Client: The target is the NlpE N-terminal domain-containing protein from Myroides guanonis, or perhaps one domain of it.
Target sequence: MKYLILFSLITLSIACSQKDLIIQNIEKNIGSKISKEVKKVYIINENSIACIKCFNAFISYVQDKELDKDELLIVNNTGNSVDIDSFKTKKNTYIMHDYDFISEPHLGVMYIKNSKTDSILNITPENIMDFITSNSR
The binder is a nanobody of 118 residues.
Starting design: EVQLQESGGGLVQAGGSLRLSCAASGSISSPYLRGWYRQAPGKQREVVAVINSYDTANYVDSVKGRFTISRDNAKNTVYLQMNSLKPEDTAVYYCNVWNFGDDYYEEWGKGTLVTVSS

Here is the predicted structure of the unmutated complex.
């Protein structure tokens, strides 16, 4: 009897403690819990620019956008390439300089479903136009 | 249909300055990206500088601190101020617009030659 109750409590604790490693890493870097309503995390990393055209096009999309309450923006900025003044007044936005990446996109969108990472879109020269056209409507 | 025309190219001594202009013939709706690219003989065209409809600018490392991109909305024109020019800056410079506002298109200018003598 006592061991059956203890076994049930252990299994319940294990199930309750399971967390998404990427979401935990975001929360660690931004110093805050992500709202359960968040469905999209936009990430801009100035320290890892592989395509200047892609970088600026994606930034233009994010700058033009009013973020919904279910959207979050992270800007990892060195202060040398991106004018962050337009981001400082955006709600749901975190601007930092020392973001420690594990699997997050350096330029792109992380999609969250049921408090877990659903998919990750890395912006590339090949997909940036399709991304913008699909998401501007 | 937008047409682009570059001007301001020419021959200049190393350490000198040039200002390139790129006028557009039609309205360019926000958001957009405008920029300058260059192609040296025997090389692929490379990005030099880009600026978006919110005045966010980025530069290739080799021109940072020497080149400045800017825009004048009233004249529908983008500029490239090129200072401290080096022989390796010798190229044909092309302006570009990438529009993703009301229409989705990319257009190029015909190019302007910049020659930097040592």
């Amino acid at each position: 009897m006592k061991y059956l109750i203890l076994f049930s409590l252990i299994t319940l604790s294990i199930a309750c403690s399971q967390k998404d490693l990427i979401i935990q890493n975001i929360e660690k870097n931004i110093g805050s819990k992500i709202s359960k309503e968040v469905k999209k995390v936009y990430i801009i990393n100035e320290n890892s620019i592989a395509c200047i055209k892609c970088f600026n096009a994606f930034i233009s999309y994010v700058q033009d956008k009013e973020l919904d309450k279910d959207e979050l923006l992270i800007v990892n900025n060195t202060g040398n390439s991106v004018d962050i003044d337009s981001f400082k007044t955006k709600k749901n936005t975190y601007i930092m300089h020392d973001y420690d990446f594990i699997s997050e996109p350096h330029l792109g969108v992380m999609y969250i479903k049921n408090s877990k990472t659903d998919s990750i879109l890395n912006i590339t020269p090949e997909n940036i136009m399709d991304f913008i056209t699909s998401n501007s409507r | 249909e937008v047409q682009l025309q570059e001007s301001g190219g020419g021959l200049v001594q190393a350490g000198g300055s040039l200002r390139l202009s790129c006028a557009a013939s039609g309205s360019i709706s926000s958001p957009y990206l405008r920029g300058w690219y260059r192609q040296a003989p025997g090389k692929q065209r490379e990005v030099v500088a880009v600026i978006n409809s919110y005045d966010t600018a980025n530069y290739v490392d080799s021109v940072k601190g020497r080149f400045t991109i800017s825009r004048d909305n009233a004249k529908n024109t983008v500029y490239l101020q090129m200072n401290s020019l080096k022989p390796e800056d010798t190229a044909v410079y092309y302006c570009n617009v990438w529009n993703f506002g009301d229409d989705y298109y990319e257009e190029w200018g015909k190019g302007t030659l910049v020659t930097v003598s040592s």
What does the target's site look like?

Consultant: It is mostly helical. Greasy residues (I52, F55, A57, I59, I128, M129, I132) sit among polar ones (N56, S60, Q63) and charged ones (K53, D64), with S81 and D83 on nearby loops. Both chains are numbered sequentially, not by an antibody scheme. Structures and outcomes alike are computed: each edit's effect on binding is predicted by scoring a modelled interface, and nothing is measured.

Client: Start with CDR1 and CDR3 together. Can the Y32->T, F100->Y mutant out-bind the working design?

Consultant: No, it is predicted to fall short, so the starting design stays. The model has no trustworthy placement for either version, so there are no contacts to compare. Both substitutions trim greasy aromatic surface, which may matter, but the contacts cannot show it.

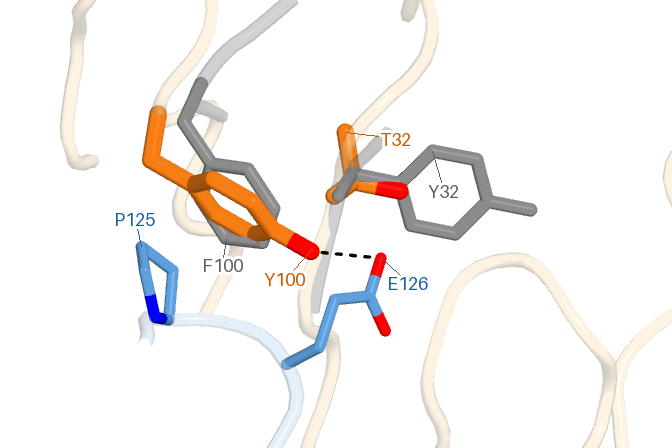
Close-up of Y32->T and F100->Y near target residues P125 and E126, with the old side chains gray, the new ones orange and the target blue. Each close-up shows one of several predicted models, with close polar atoms joined by dashes; the text follows the consensus of the predictions, so the two can differ.

Client: Would the mutant with P31->I in CDR1 and D103->G in CDR3 be preferred over the working design for engaging the target?

Consultant: No, the working design is predicted to bind better, and it stays. Again neither version is placed reliably, so the contacts don't explain the result, and the two substitutions can't be told apart.

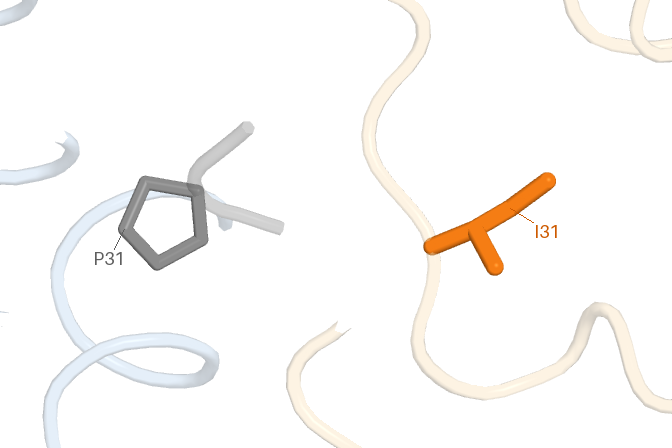
Close-up of P31->I, with the old binder laid onto the new pose and no target residue close enough to be drawn.

Client: Next is CDR2. Does Y54->F leave binding unchanged?

Consultant: No, predicted binding goes up, and F54 joins the working design. Y54 has no reliable placement beforehand; F54 settles against the target's S60, Q63 and D64. Losing the hydroxyl makes the ring greasier, which may help it bury there.

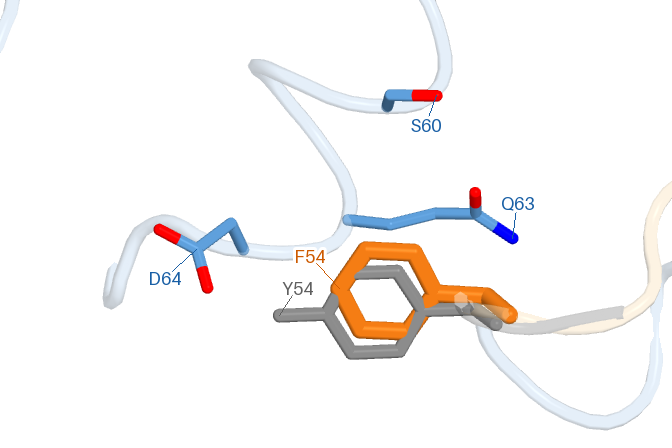
Close-up of Y54->F with target residues S60, Q63 and D64.

Client: Staying in CDR2, can the T56->K, Y59->E mutant out-bind the working design?

Consultant: No, it is predicted to fall far short, and it is dropped. In the working design, T56 hydrogen-bonds to the target's Q63 and Y59 grazes I52. With both changed, the model loses its confident placement. A charge at 59 probably suits greasy I52 poorly, but the pair hides which substitution does the harm.

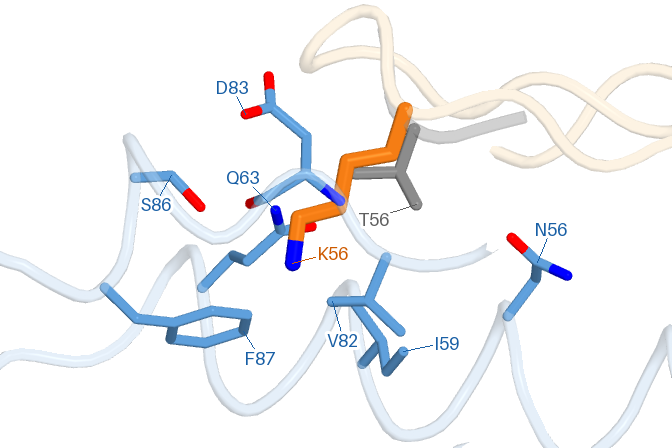
Close-up of T56->K, laid onto the earlier design's pose, with target residues N56, I59, Q63, V82, D83, S86 and F87.

Client: Would the W98->Y mutant, changed in CDR3, be preferred over the working design for engaging the target?

Consultant: No, the working design is predicted to bind far better, and W98 stays. W98 lies against the target's K53, A57, I128 and M129; Y98 has no dependable position. This is a single substitution, so the loss belongs to it. Tyrosine is smaller and more polar, so it likely covers this greasy patch less well.

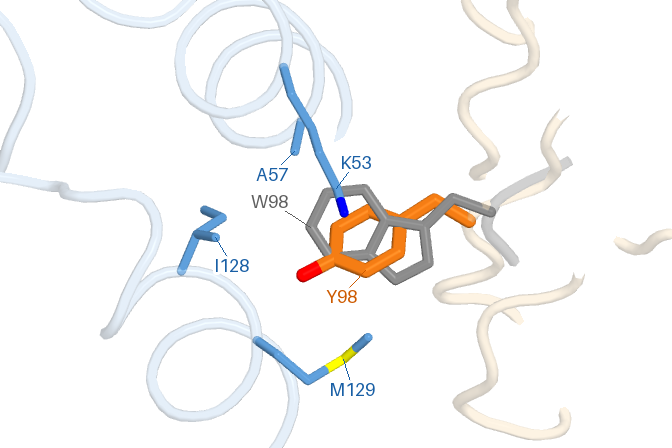
Close-up of W98->Y with target residues K53, A57, I128 and M129.

Client: Does pairing L33->I in CDR1 with Y105->R in CDR3 leave binding unchanged?

Consultant: No, predicted binding goes up, and both substitutions are carried forward. L33 rests on the target's K53 and N56; I33 rests on N56 and A57. Residue 105 has no lasting target contact either way. Elsewhere, the binder's N52 now packs against N56, and its Y104 against M129. I33's greasy contact with A57 may contribute, but the credit can't be divided.

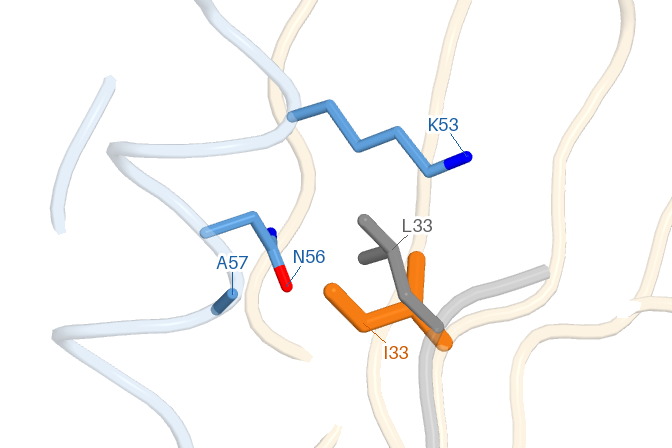
Close-up of L33->I with target residues K53, N56 and A57.

Client: Still in CDR1, can the S30->R, I33->V mutant out-bind the working design?

Consultant: No, it is predicted to tie, so the working design keeps S30 and I33. Neither S30 nor R30 holds a steady target contact, and V33 touches the same N56 and A57 as I33. Valine is greasy too, only slightly smaller, which probably explains the even result.

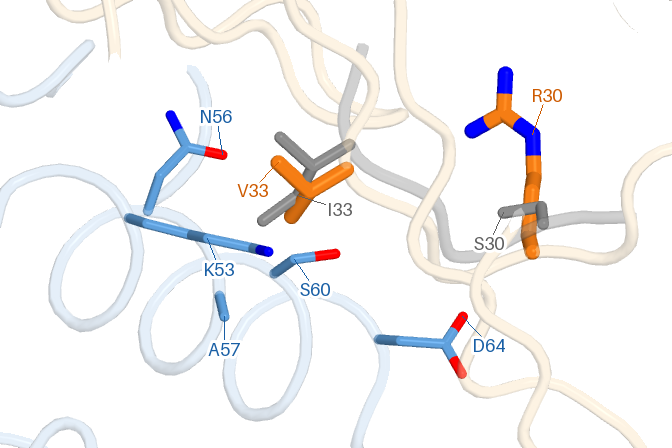
Close-up of S30->R and I33->V with target residues K53, N56, A57, S60 and D64.

Client: Would the mutant with T56->R in CDR2 and E106->Y in CDR3 be preferred over the working design for engaging the target?

Consultant: No, the working design is predicted to bind far better and is kept. There, T56 hydrogen-bonds to the target's N56 through its backbone and also to Q63, and packs on I59. E106 forms a salt bridge with K53. In the mutant neither position is placed with confidence. Tyrosine has no negative charge to offer K53, a likely part of the loss, though T56->R may share it.

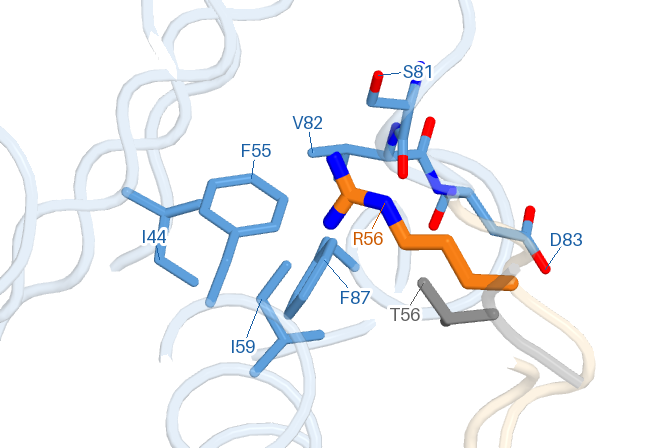
Close-up of T56->R, laid onto the earlier design's pose, with target residues I44, F55, I59, S81, V82, D83 and F87.

Client: Does the CDR2 pair F54->Y, A57->S leave binding unchanged?

Consultant: Yes, it is predicted to be about the same, and the working design keeps F54 and A57. Y54 still covers the target's Q63 and D64 and hydrogen-bonds to D64, but gives up S60. Binder residue 57 only brushes N56 and S81, before and after. The new hydrogen bond may offset the lost packing.

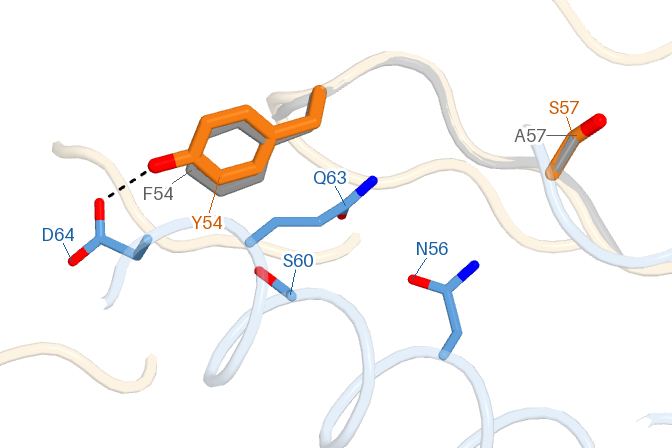
Close-up of F54->Y and A57->S with target residues N56, S60, Q63 and D64.

Client: Can the I51->G, N52->Q mutant, also in CDR2, out-bind the working design?

Consultant: No, it is predicted to fall far short, and it is set aside. I51 touches the target's N56 only lightly, while N52 hydrogen-bonds to N56 and Q63 and packs on N56 and S60. The mutant keeps no reliable pose. Glutamine has the same amide as asparagine but is longer, so it may not fit the same spot; I51->G could equally be to blame.

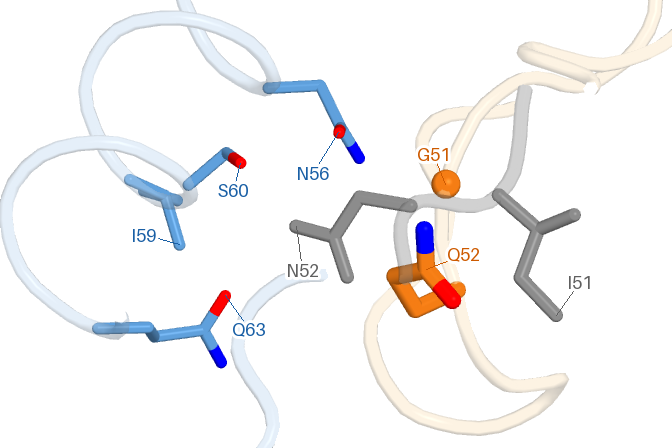
Close-up of N52->Q and I51->G, laid onto the earlier design's pose, with target residues N56, I59, S60 and Q63.

Client: Would the T56->S, Y59->L mutant be preferred over the working design for engaging the target?

Consultant: No, the working design is predicted to bind far better and remains. T56's bonds to the target's N56 and Q63, its packing on I59, and Y59's slight touch on I52 all go when the pose becomes uncertain. Serine keeps the hydroxyl but lacks threonine's methyl group, which may weaken the packing on I59. Y59->L could also be responsible.

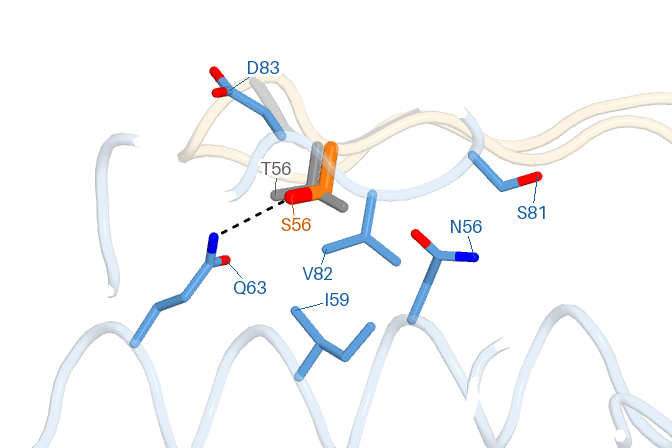
Close-up of T56->S with target residues N56, I59, Q63, S81, V82 and D83.

Client: Does combining P31->T in CDR1 with I51->D in CDR2 leave binding unchanged?

Consultant: No, predicted binding goes down by a wide margin, so P31 and I51 stay. Their contacts are light: P31 with the target's S60 and D64, I51 with N56. Such small contacts don't explain so large a loss of confidence. Swapping greasy I51 for a charged residue is one suspect, but the pair doesn't isolate it.

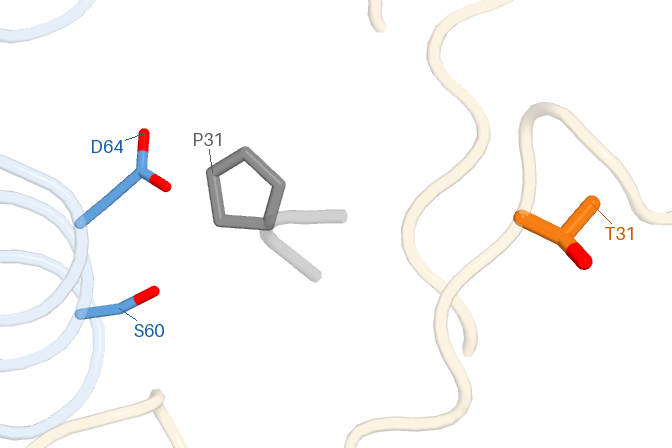
Close-up of P31->T, laid onto the earlier design's pose, with target residues S60 and D64.

Client: Can the F54->I, T56->E mutant in CDR2 out-bind the working design?

Consultant: No, it is predicted to fall far short, and the working design stands. F54 packs on the target's S60, Q63 and D64, and T56 holds N56, I59 and Q63. Neither replacement is confidently placed. Isoleucine is greasy but lacks the flat aromatic ring, which may matter here; the glutamate may do as much damage.

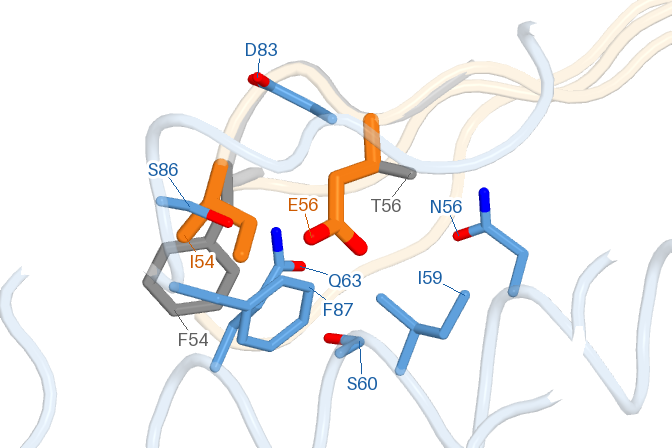
Close-up of T56->E and F54->I, laid onto the earlier design's pose, with target residues N56, I59, S60, Q63, D83, S86 and F87.

Client: Back to CDR1. Would the P31->I mutant be preferred over the working design for engaging the target?

Consultant: No, the working design is predicted to bind far better, so P31 stays. This time the substitution is alone, so the loss is its own. P31 only skims the target's S60 and D64, yet with I31 the confident pose disappears. The contacts don't say why.

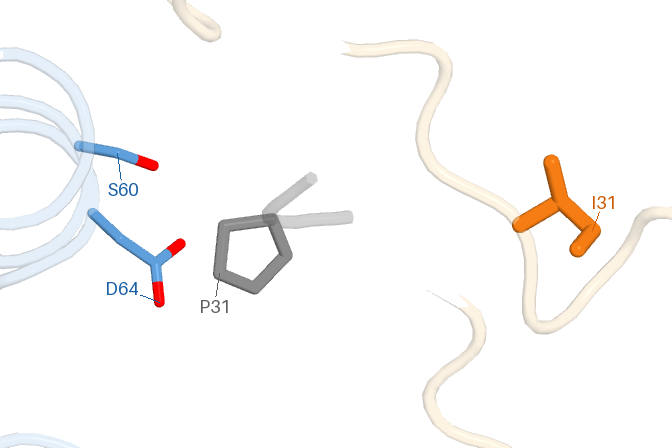
Close-up of P31->I, laid onto the earlier design's pose, with target residues S60 and D64.

Client: Does P31->L in CDR1 with Y104->F in CDR3 leave binding unchanged?

Consultant: No, predicted binding drops sharply, and neither substitution is kept. P31 lightly touches the target's S60 and D64, while Y104 packs on M129 and T133. Neither new residue is reliably placed. Y104->F removes only a hydroxyl, so that group may matter, but P31->L is not ruled out.

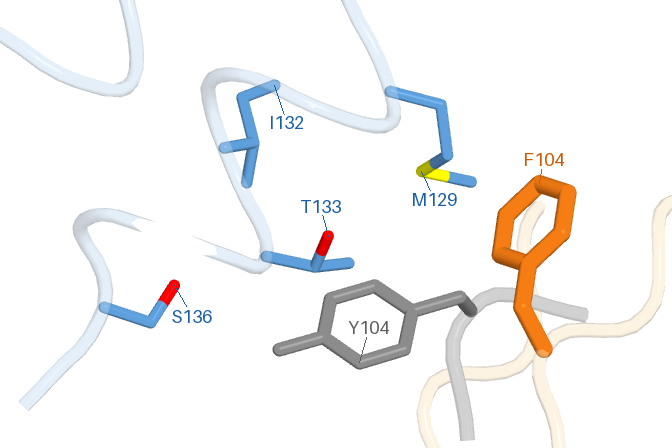
Close-up of Y104->F, laid onto the earlier design's pose, with target residues M129, I132, T133 and S136.

Client: Can the mutant with Y59->R in CDR2 and Y104->E in CDR3 out-bind the working design?

Consultant: No, it is predicted to fall far short and goes no further. Here contacts remain visible. Y59 grazes the target's I52, whereas R59 hydrogen-bonds to the backbone of N80. E104 still packs on M129 but loses T133. The binder's N52 swaps its hydrogen bond to N56 for one to S60 and loses its packing on both. Setting a charged glutamate against greasy M129 is probably unfavorable, though the blame is shared.

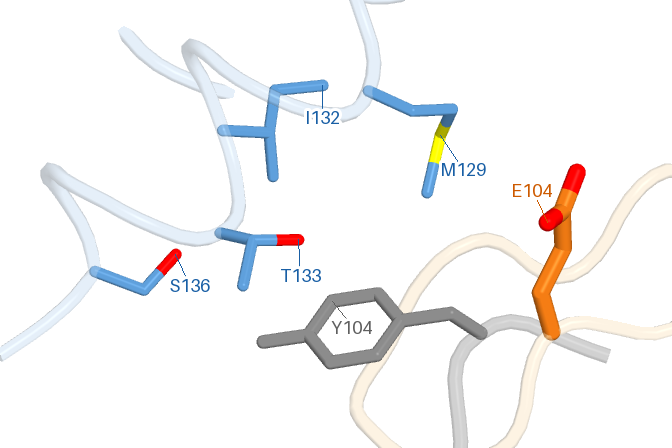
Close-up of Y104->E with target residues M129, I132, T133 and S136.

Client: Would the CDR1 mutant P31->L, I33->V be preferred over the working design for engaging the target?

Consultant: Yes, it is predicted to bind better, and both substitutions are carried forward. P31's light touch on the target's S60 and D64 becomes real packing with L31, while V33 keeps I33's contacts with N56 and A57. The binder's Y37 and N96 also gain hydrogen bonds to K53, and Y37 packs on it. Leucine's larger greasy side chain may help, but the pair is not separated.

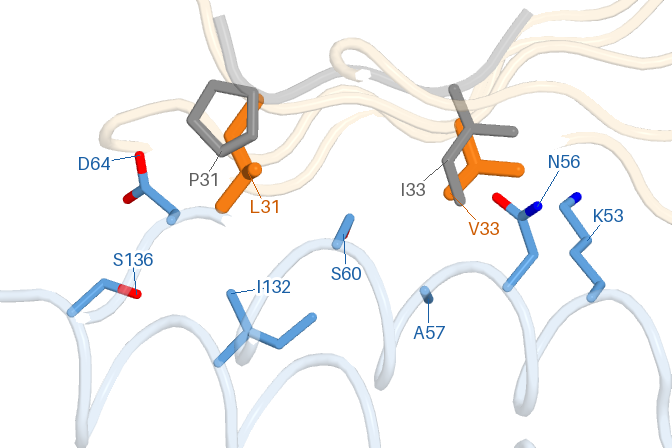
Close-up of I33->V and P31->L with target residues K53, N56, A57, S60, D64, I132 and S136.

Client: Does F54->Y in CDR2, now alone, leave binding unchanged?

Consultant: No, predicted binding falls steeply, and F54 stays. F54 packs on the target's S60, Q63 and D64; Y54 has no confident placement. The added hydroxyl may be costly to bury, but the earlier tie alongside A57->S means its effect depends on the surrounding design.

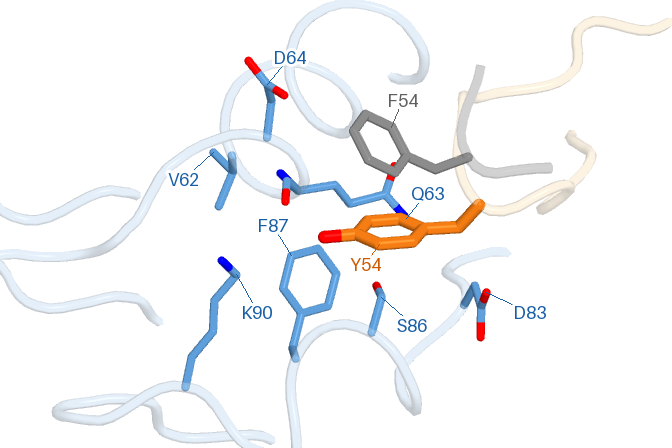
Close-up of F54->Y, laid onto the earlier design's pose, with target residues V62, Q63, D64, D83, S86, F87 and K90.

Client: So which design is the overall best?

Consultant: The working design with L31, V33, F54 and R105. It is predicted to be far better than the start, with a confident modelled interface.
Final design: EVQLQESGGGLVQAGGSLRLSCAASGSISSLYVRGWYRQAPGKQREVVAVINSFDTANYVDSVKGRFTISRDNAKNTVYLQMNSLKPEDTAVYYCNVWNFGDDYREEWGKGTLVTVSS

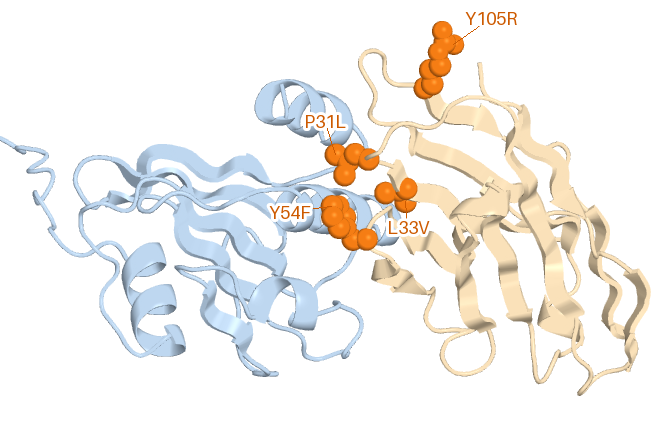
The whole final complex, with the target pale blue, the binder pale orange and the side chains that differ from the start as orange spheres.

Client: What does this target want from a binder?

Consultant: The predictions favor a greasy, aromatic core ringed by polar contacts. In CDR3, W98 covers the target's K53, A57 and I128, F100 covers A57, M129 and I132, and Y104 packs on M129. W98 has the clearest support, since tyrosine alone fails there. Phenylalanine and glutamate at 104 also fail, but only in pairs.

In CDR2, F54 is the favored ring over S60, Q63 and D64, with tyrosine a risky substitute. N52 and T56 bond to N56 and Q63. Lysine, arginine, serine and glutamate at 56 all coincide with large losses, though always beside another substitution. The same caution covers Y59.

In CDR1, position 33 accepts leucine, isoleucine or valine against N56. Position 31 is fussier: leucine does well beside V33, while isoleucine alone does not.

K53 favors a negative partner, E106, with Y37 and N96 adding hydrogen bonds. The predictions advise against shrinking W98 or placing charges at 56 or 59. Positions 30 and 57 look more forgiving, as each changes within a tied pair. Whether any of these designs really binds remains unknown.